# Side-chain choices in a minibinder against a Cytophagales response regulator

A binder for this site on a Cytophagales response regulator transcription factor must cover exposed leucine, isoleucine, phenylalanine and proline side chains while accommodating the charged and polar groups among them. Burying nonpolar surface is generally favorable, but a polar group stripped of water needs a new partner.

Target sequence: MKNILIIEDDRLISSLLNFRLKKDGYHVTMAEDGLTGMDAIDASEPDLIITDVMIPFKTGIEIINHARKVYPKVPIIVLSSLGEEESTVMEAFNLGVSDFVPKPFNPNELAVRVRRLINN

Starting binder, 79 residues: SQAERDEAIEAEIAKLLQAASALFKRLAADPGGRHRGPLRRIRRRIQRRLDKIPERDVPEDAKPWYRMLWRSMEEARRQ

Predicted complex (target, then binder):
Amino acid sequence: MKNILIIEDDRLISSLLNFRLKKDGYHVTMAEDGLTGMDAIDASEPDLIITDVMIPFKTGIEIINHARKVYPKVPIIVLSSLGEEESTVMEAFNLGVSDFVPKPFNPNELAVRVRRLINN
Amino acid sequence: SQAERDEAIEAEIAKLLQAASALFKRLAADPGGRHRGPLRRIRRRIQRRLDKIPERDVPEDAKPWYRMLWRSMEEARRQ
């Protein structure tokens, strides 16, 4: 069973992701802020990480950087808001994120991207 | 087909849920109520679209999202 770590402080978004990905048979670990997210990266051994850029206590860039140090090859999907631009997007790409998904997203389309990445 | 109708309903619920999320962020950023009128109009638009989806038409897998959306909209009315 594949494990997906979701790092997202918005309960509506995280619940949407949790319900959709569990439907596909994944185990889902959720973290609601940057500190809990960092701990979950260390503890959960994720097969794929989904993270927002704007979360409390740690930036999404800090989370991506940490995840890449611990798991050099684990796919990372970044959820982005419409106003989030340029330098943050470029920095995330330079850290090797696997996909950028803008909000609002279609959960079924996101699930397809997850399946492709998690199965390589 | 039924699968296409189910997918369309799921997509609409997910879209409304994300719109509700955005509304809550804007409400939190407006503690003084400077934009209360426009934000109330957005809330009402989301509610009108939600009202067009009876629970019996919602696929079983999407009912938790649907119920969460209703609770969220009820909370938004109080703000």

The binder meets the site with its first and third helices. Each mutant is compared with the working design, the best sequence so far. All structures and outcomes are computed predictions, unconfirmed by experiment.

1. W65S replaces a tryptophan in binder helix 3 that rests against target L16, F19, R20 and P107. The predicted result is a large gain in binding, and the mutant becomes the working design. Serine hydrogen-bonds to the side chain and backbone of target S15. Binder E10 and L17 gain contact with target F19 and L16, respectively, while binder D61 leaves target K23 and binder P64 leaves target F19. Removing the bulky ring probably lets the helices settle differently.

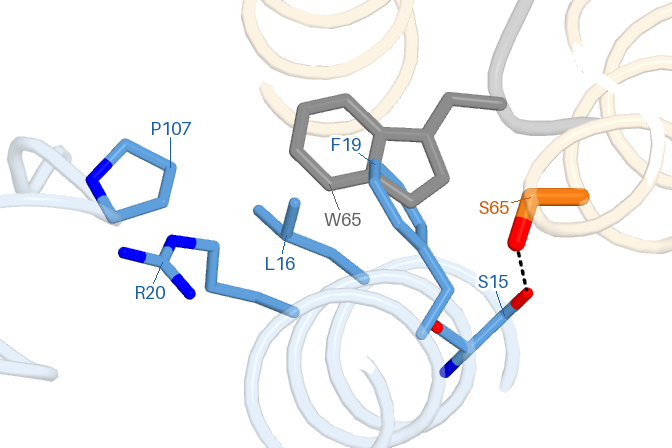
W65S, with the old side chain gray, the new one orange, and target S15, L16, F19, R20 and P107 blue. In every panel, a dashed line is a polar contact in that particular model; the text goes by what most predictions agree on, which may be fewer bonds.

2. L69F changes a helix 3 leucine that only grazes target L12. The change is predicted to be strongly destabilizing for binding. No reliable bound arrangement emerges, so poor accommodation of the larger ring is only a possible explanation.

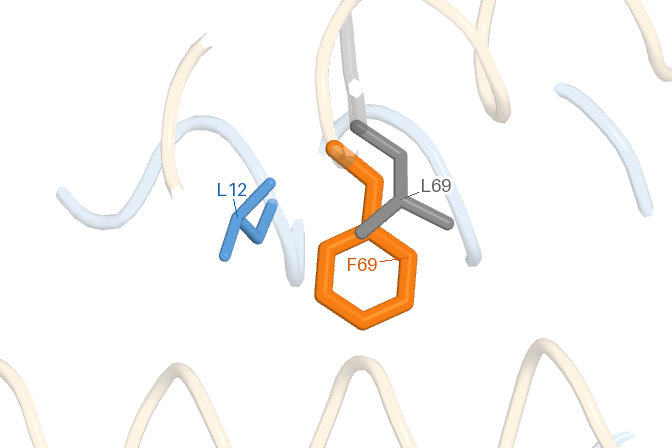
L69F beside target L12.

3. Q18Y replaces a helix 1 glutamine that touches target L16, P104 and F105 and hydrogen-bonds to the F105 backbone. The mutant is expected to engage the target far less strongly than the working design. Its placement is uncertain, but an aromatic ring may suit this target loop less well than a slender amide.

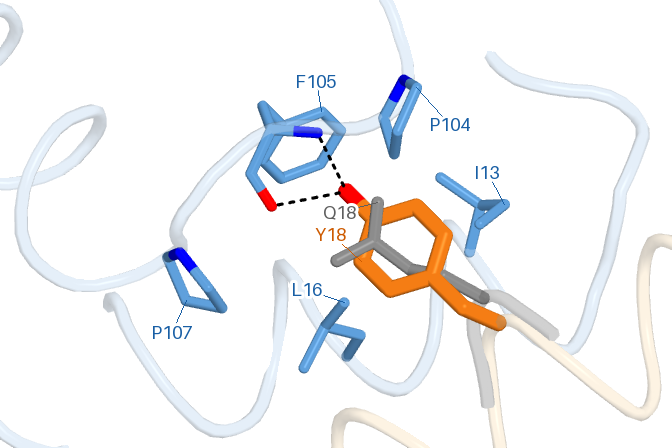
Q18Y with target I13, L16, P104, F105 and P107.

4. S21M changes a helix 1 serine that hydrogen-bonds to target D10 and lies against target L12 and I13. The computed effect on affinity is severely detrimental, and the complex cannot be modelled with confidence. Methionine lacks the hydroxyl and is probably too long for the space.

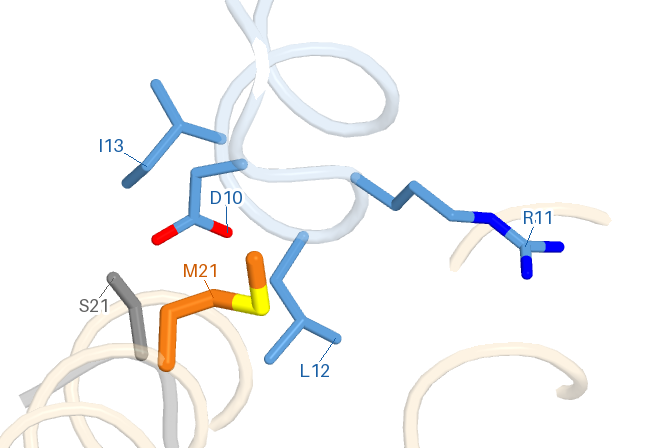
S21M overlaid on the earlier design's pose, with target D10, R11, L12 and I13.

5. E7K reverses the charge of a helix 1 glutamate in marginal contact with target K23. Predicted affinity sinks far below that of the working design. There is no dependable structure to inspect, although repulsion between the lysines is plausible, since charges interact without close packing.

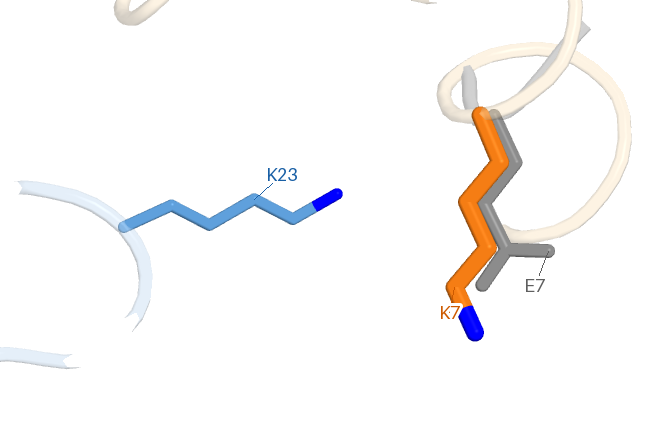
E7K overlaid on the earlier design's pose, near target K23.

6. S72L puts leucine in place of a helix 3 serine that touches target L12. The prediction for binding is strongly unfavorable, with no well-defined docking. Although leucine would meet a nonpolar neighbor, there may be room only for a small side chain.

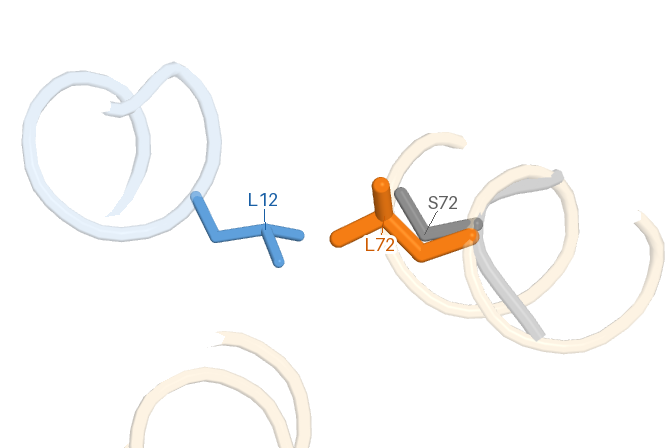
S72L overlaid on the earlier design's pose, beside target L12.

7. S72Y replaces the same serine, next to target L12, with tyrosine. A large loss of binding is predicted, and the binder again has no reliable placement. Retaining a hydroxyl is not enough, which is consistent with a size limit.

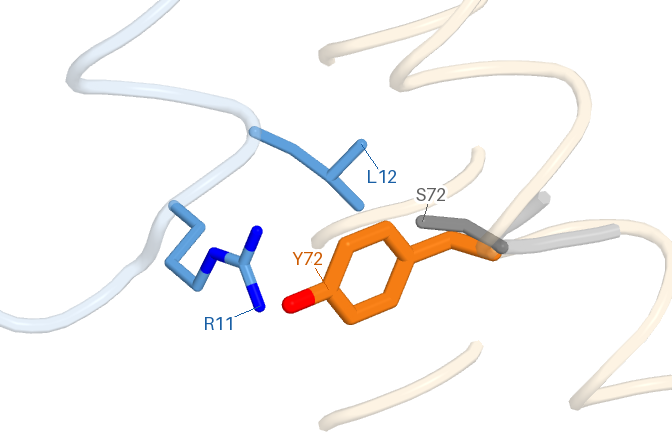
S72Y with target R11 and L12.

8. Q18V shortens the binder glutamine that contacts target L16, P104 and F105 and bonds to the F105 backbone. The change is computed to destabilize binding. Valine touches target P104, F105 and P107 but gives up target L16 and the hydrogen bond. Binder A22 now meets target P104, and binder K25 forms a salt bridge with target D10, yet these additions apparently cannot replace glutamine's fit.

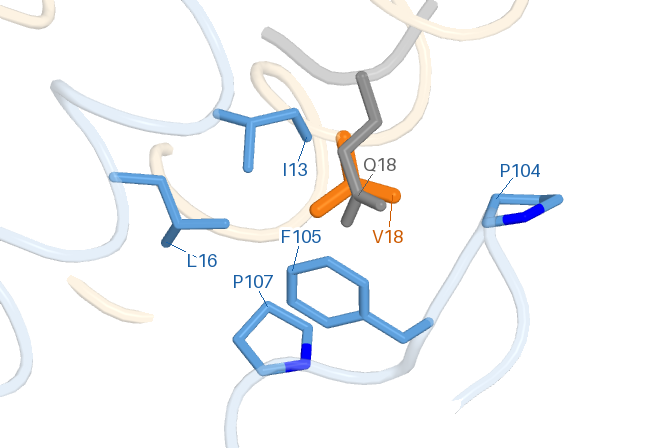
Q18V with target I13, L16, P104, F105 and P107.

9. M68L changes a helix 3 methionine lying across target R11, L12 and S15. The mutant is predicted to engage the target much more strongly and becomes the working design, now W65S+M68L. Leucine keeps the contacts with target R11 and L12 but not S15, and binder F24 also reaches target L12. A shorter, less flexible side chain may allow snugger packing around that leucine.

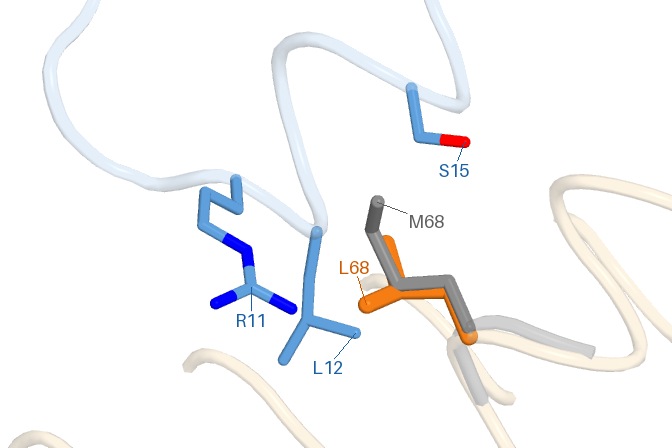
M68L with target R11, L12 and S15.

10. L17D replaces a helix 1 leucine seated against target L12 and L16. The expected effect on affinity is highly detrimental. No trustworthy complex is obtained, but the likely cost is placing a carboxylate against two leucines that offer it no polar partner.

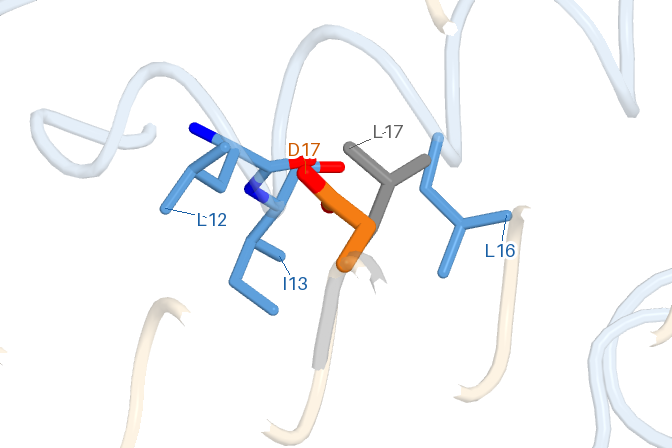
L17D overlaid on the earlier design's pose, with target L12, I13 and L16.

11. S21R substitutes arginine for the binder serine that bonds to target D10 beside target L12 and I13. Computed affinity falls far below the working design's, and the binding geometry is unresolved. Arginine could in principle pair with aspartate, but like methionine it probably needs more room than is available.

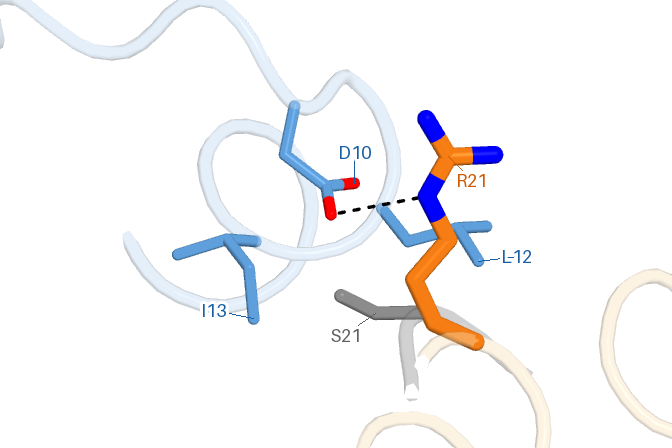
S21R with target D10, L12 and I13.

12. S65N changes the binder serine that hydrogen-bonds to both the backbone and side chain of target S15. The binding prediction is unfavorable. Asparagine keeps the backbone bond and touches S15 but loses the side-chain bond. It may bring a larger polar group into the interface with too little bonding or nonpolar contact in return.

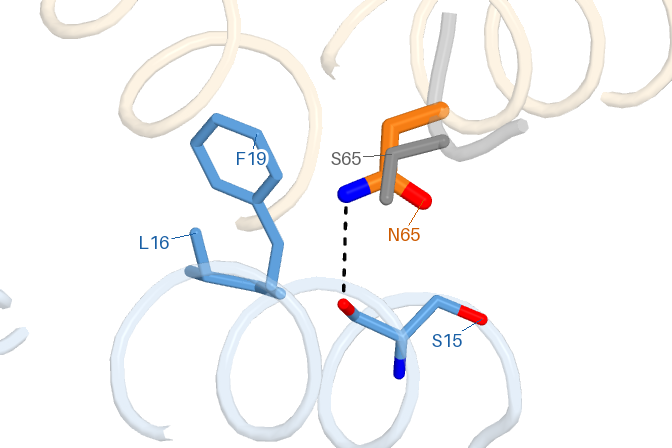
S65N with target S15, L16 and F19.

13. L17T puts threonine in place of the binder leucine spanning target L12 and L16. The computed result is a large loss of binding. Threonine reaches only target L12, and although binder R71 is no longer near the like-charged target R11, that does not compensate. Together with L17D, this suggests that position 17 needs enough nonpolar bulk to cover both leucines.

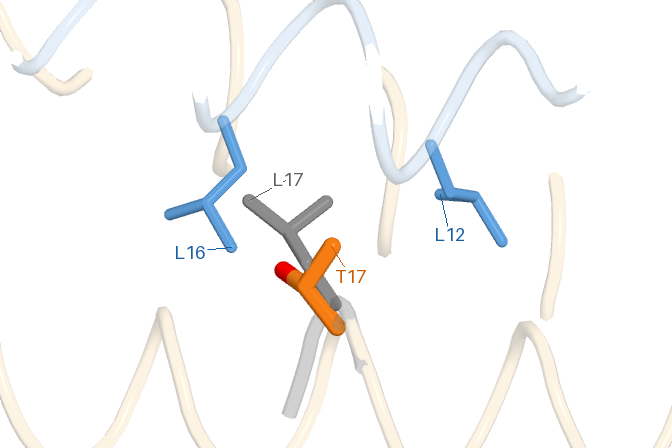
L17T with target L12 and L16.

14. Q18H replaces the binder glutamine, which in this working design touches target I13, L16, P104 and F105 and bonds to the F105 backbone. The modelled effect on binding is strongly destabilizing, with no settled bound orientation. Histidine can form hydrogen bonds, but its ring may not reproduce glutamine's reach and flexibility.

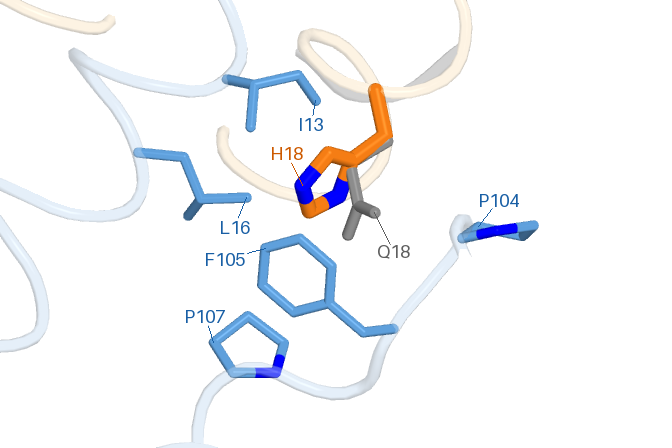
Q18H overlaid on the earlier design's pose, with target I13, L16, P104, F105 and P107.

15. Q18Y is now made with M68L present, replacing the same glutamine against target I13, L16, P104 and F105. The mutant is predicted to bind far less strongly than the working design. Tyrosine keeps all these neighbors and a hydrogen bond to the F105 backbone, while binder F24 loses target L12. The contacts alone do not explain so large a drop.

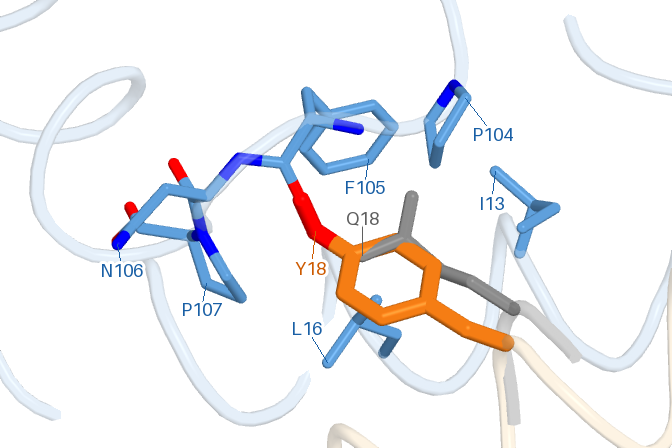
Q18Y with target I13, L16, P104, F105, N106 and P107.

16. S72K introduces lysine where binder serine meets target L12. The predicted effect on affinity is severely detrimental, and no convincing complex emerges. Aliphatic, aromatic and charged replacements have all fared badly here, pointing to their greater size as the likely shared problem.

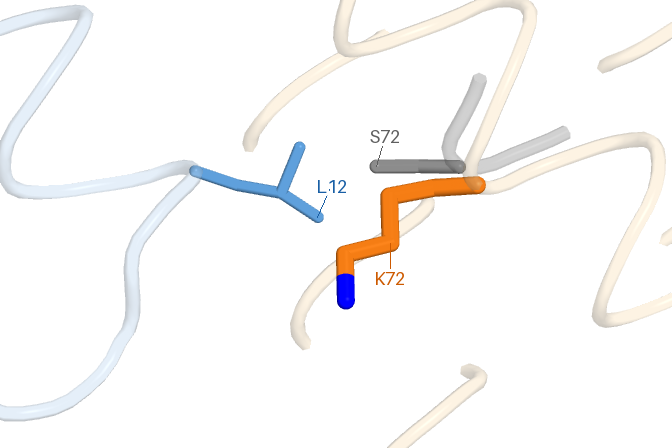
S72K beside target L12.

17. S65L exchanges the binder serine that hydrogen-bonds to target S15 for leucine. Predicted affinity rises above that of the working design, and the change is carried forward. Leucine gives up the hydrogen bonds and lies against target S15, L16 and F19. Binder D61 regains its salt bridge with target K23, while binder F24 leaves target L12. Leucine probably covers nonpolar surface that serine and asparagine miss, without the bulk of tryptophan.

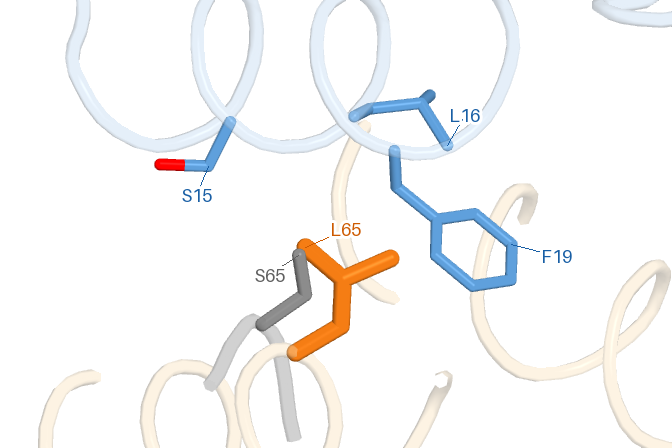
S65L with target S15, L16 and F19.

18. Q79R changes the binder's C-terminal glutamine, a loop residue with no persistent target contact. The binding prediction is about neutral, and the working design stays as it is. Arginine likewise finds no lasting partner, probably because it lies away from the site. The salt bridge from binder D61 to target K23 disappears, suggesting that this pair is not essential.

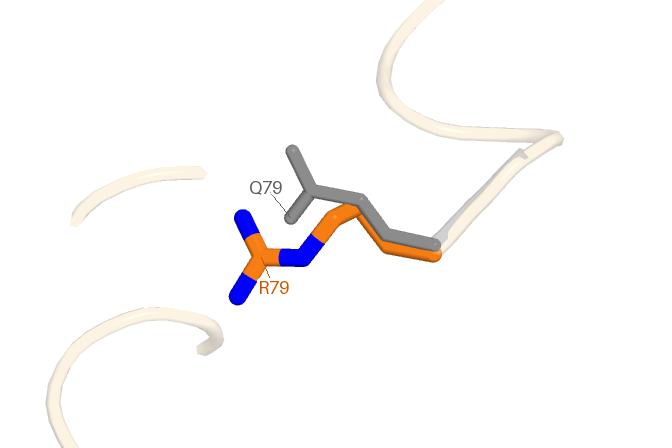
Q79R on the binder.

The best design overall is the starting sequence with W65L+M68L. Its interface is modelled with confidence, and it is predicted to bind far better than the start.

Final sequence: SQAERDEAIEAEIAKLLQAASALFKRLAADPGGRHRGPLRRIRRRIQRRLDKIPERDVPEDAKPLYRLLWRSMEEARRQ

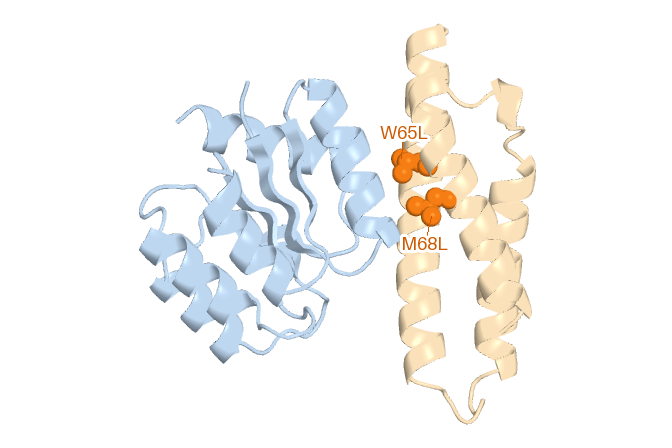
The whole final complex, with the target pale blue, the binder pale orange and the side chains that differ from the start as orange spheres.

The predictions favor a binder that covers the target's nonpolar helix face with medium-sized aliphatic side chains. Binder L17 spans target L12 and L16, binder L68 meets target R11 and L12, and binder L65 covers target S15, L16 and F19. Serine is the runner-up at position 65, ahead of asparagine and tryptophan. Binder A14 and A62 add small nonpolar contacts, though neither is varied here.

Around this core, the predictions favor polar residues of particular shapes: glutamine at binder position 18 for the backbone of target F105, serine at 21 for target D10, and serine at 72 beside target L12. Acidic binder residues appear to suit the neighborhood of target K23, which pairs with binder E10 and D61 in the final model. The binder changes they disfavor are larger side chains at 21 or 72, short polar or acidic ones at 17, rings or valine at 18, phenylalanine at 69 and lysine at 7.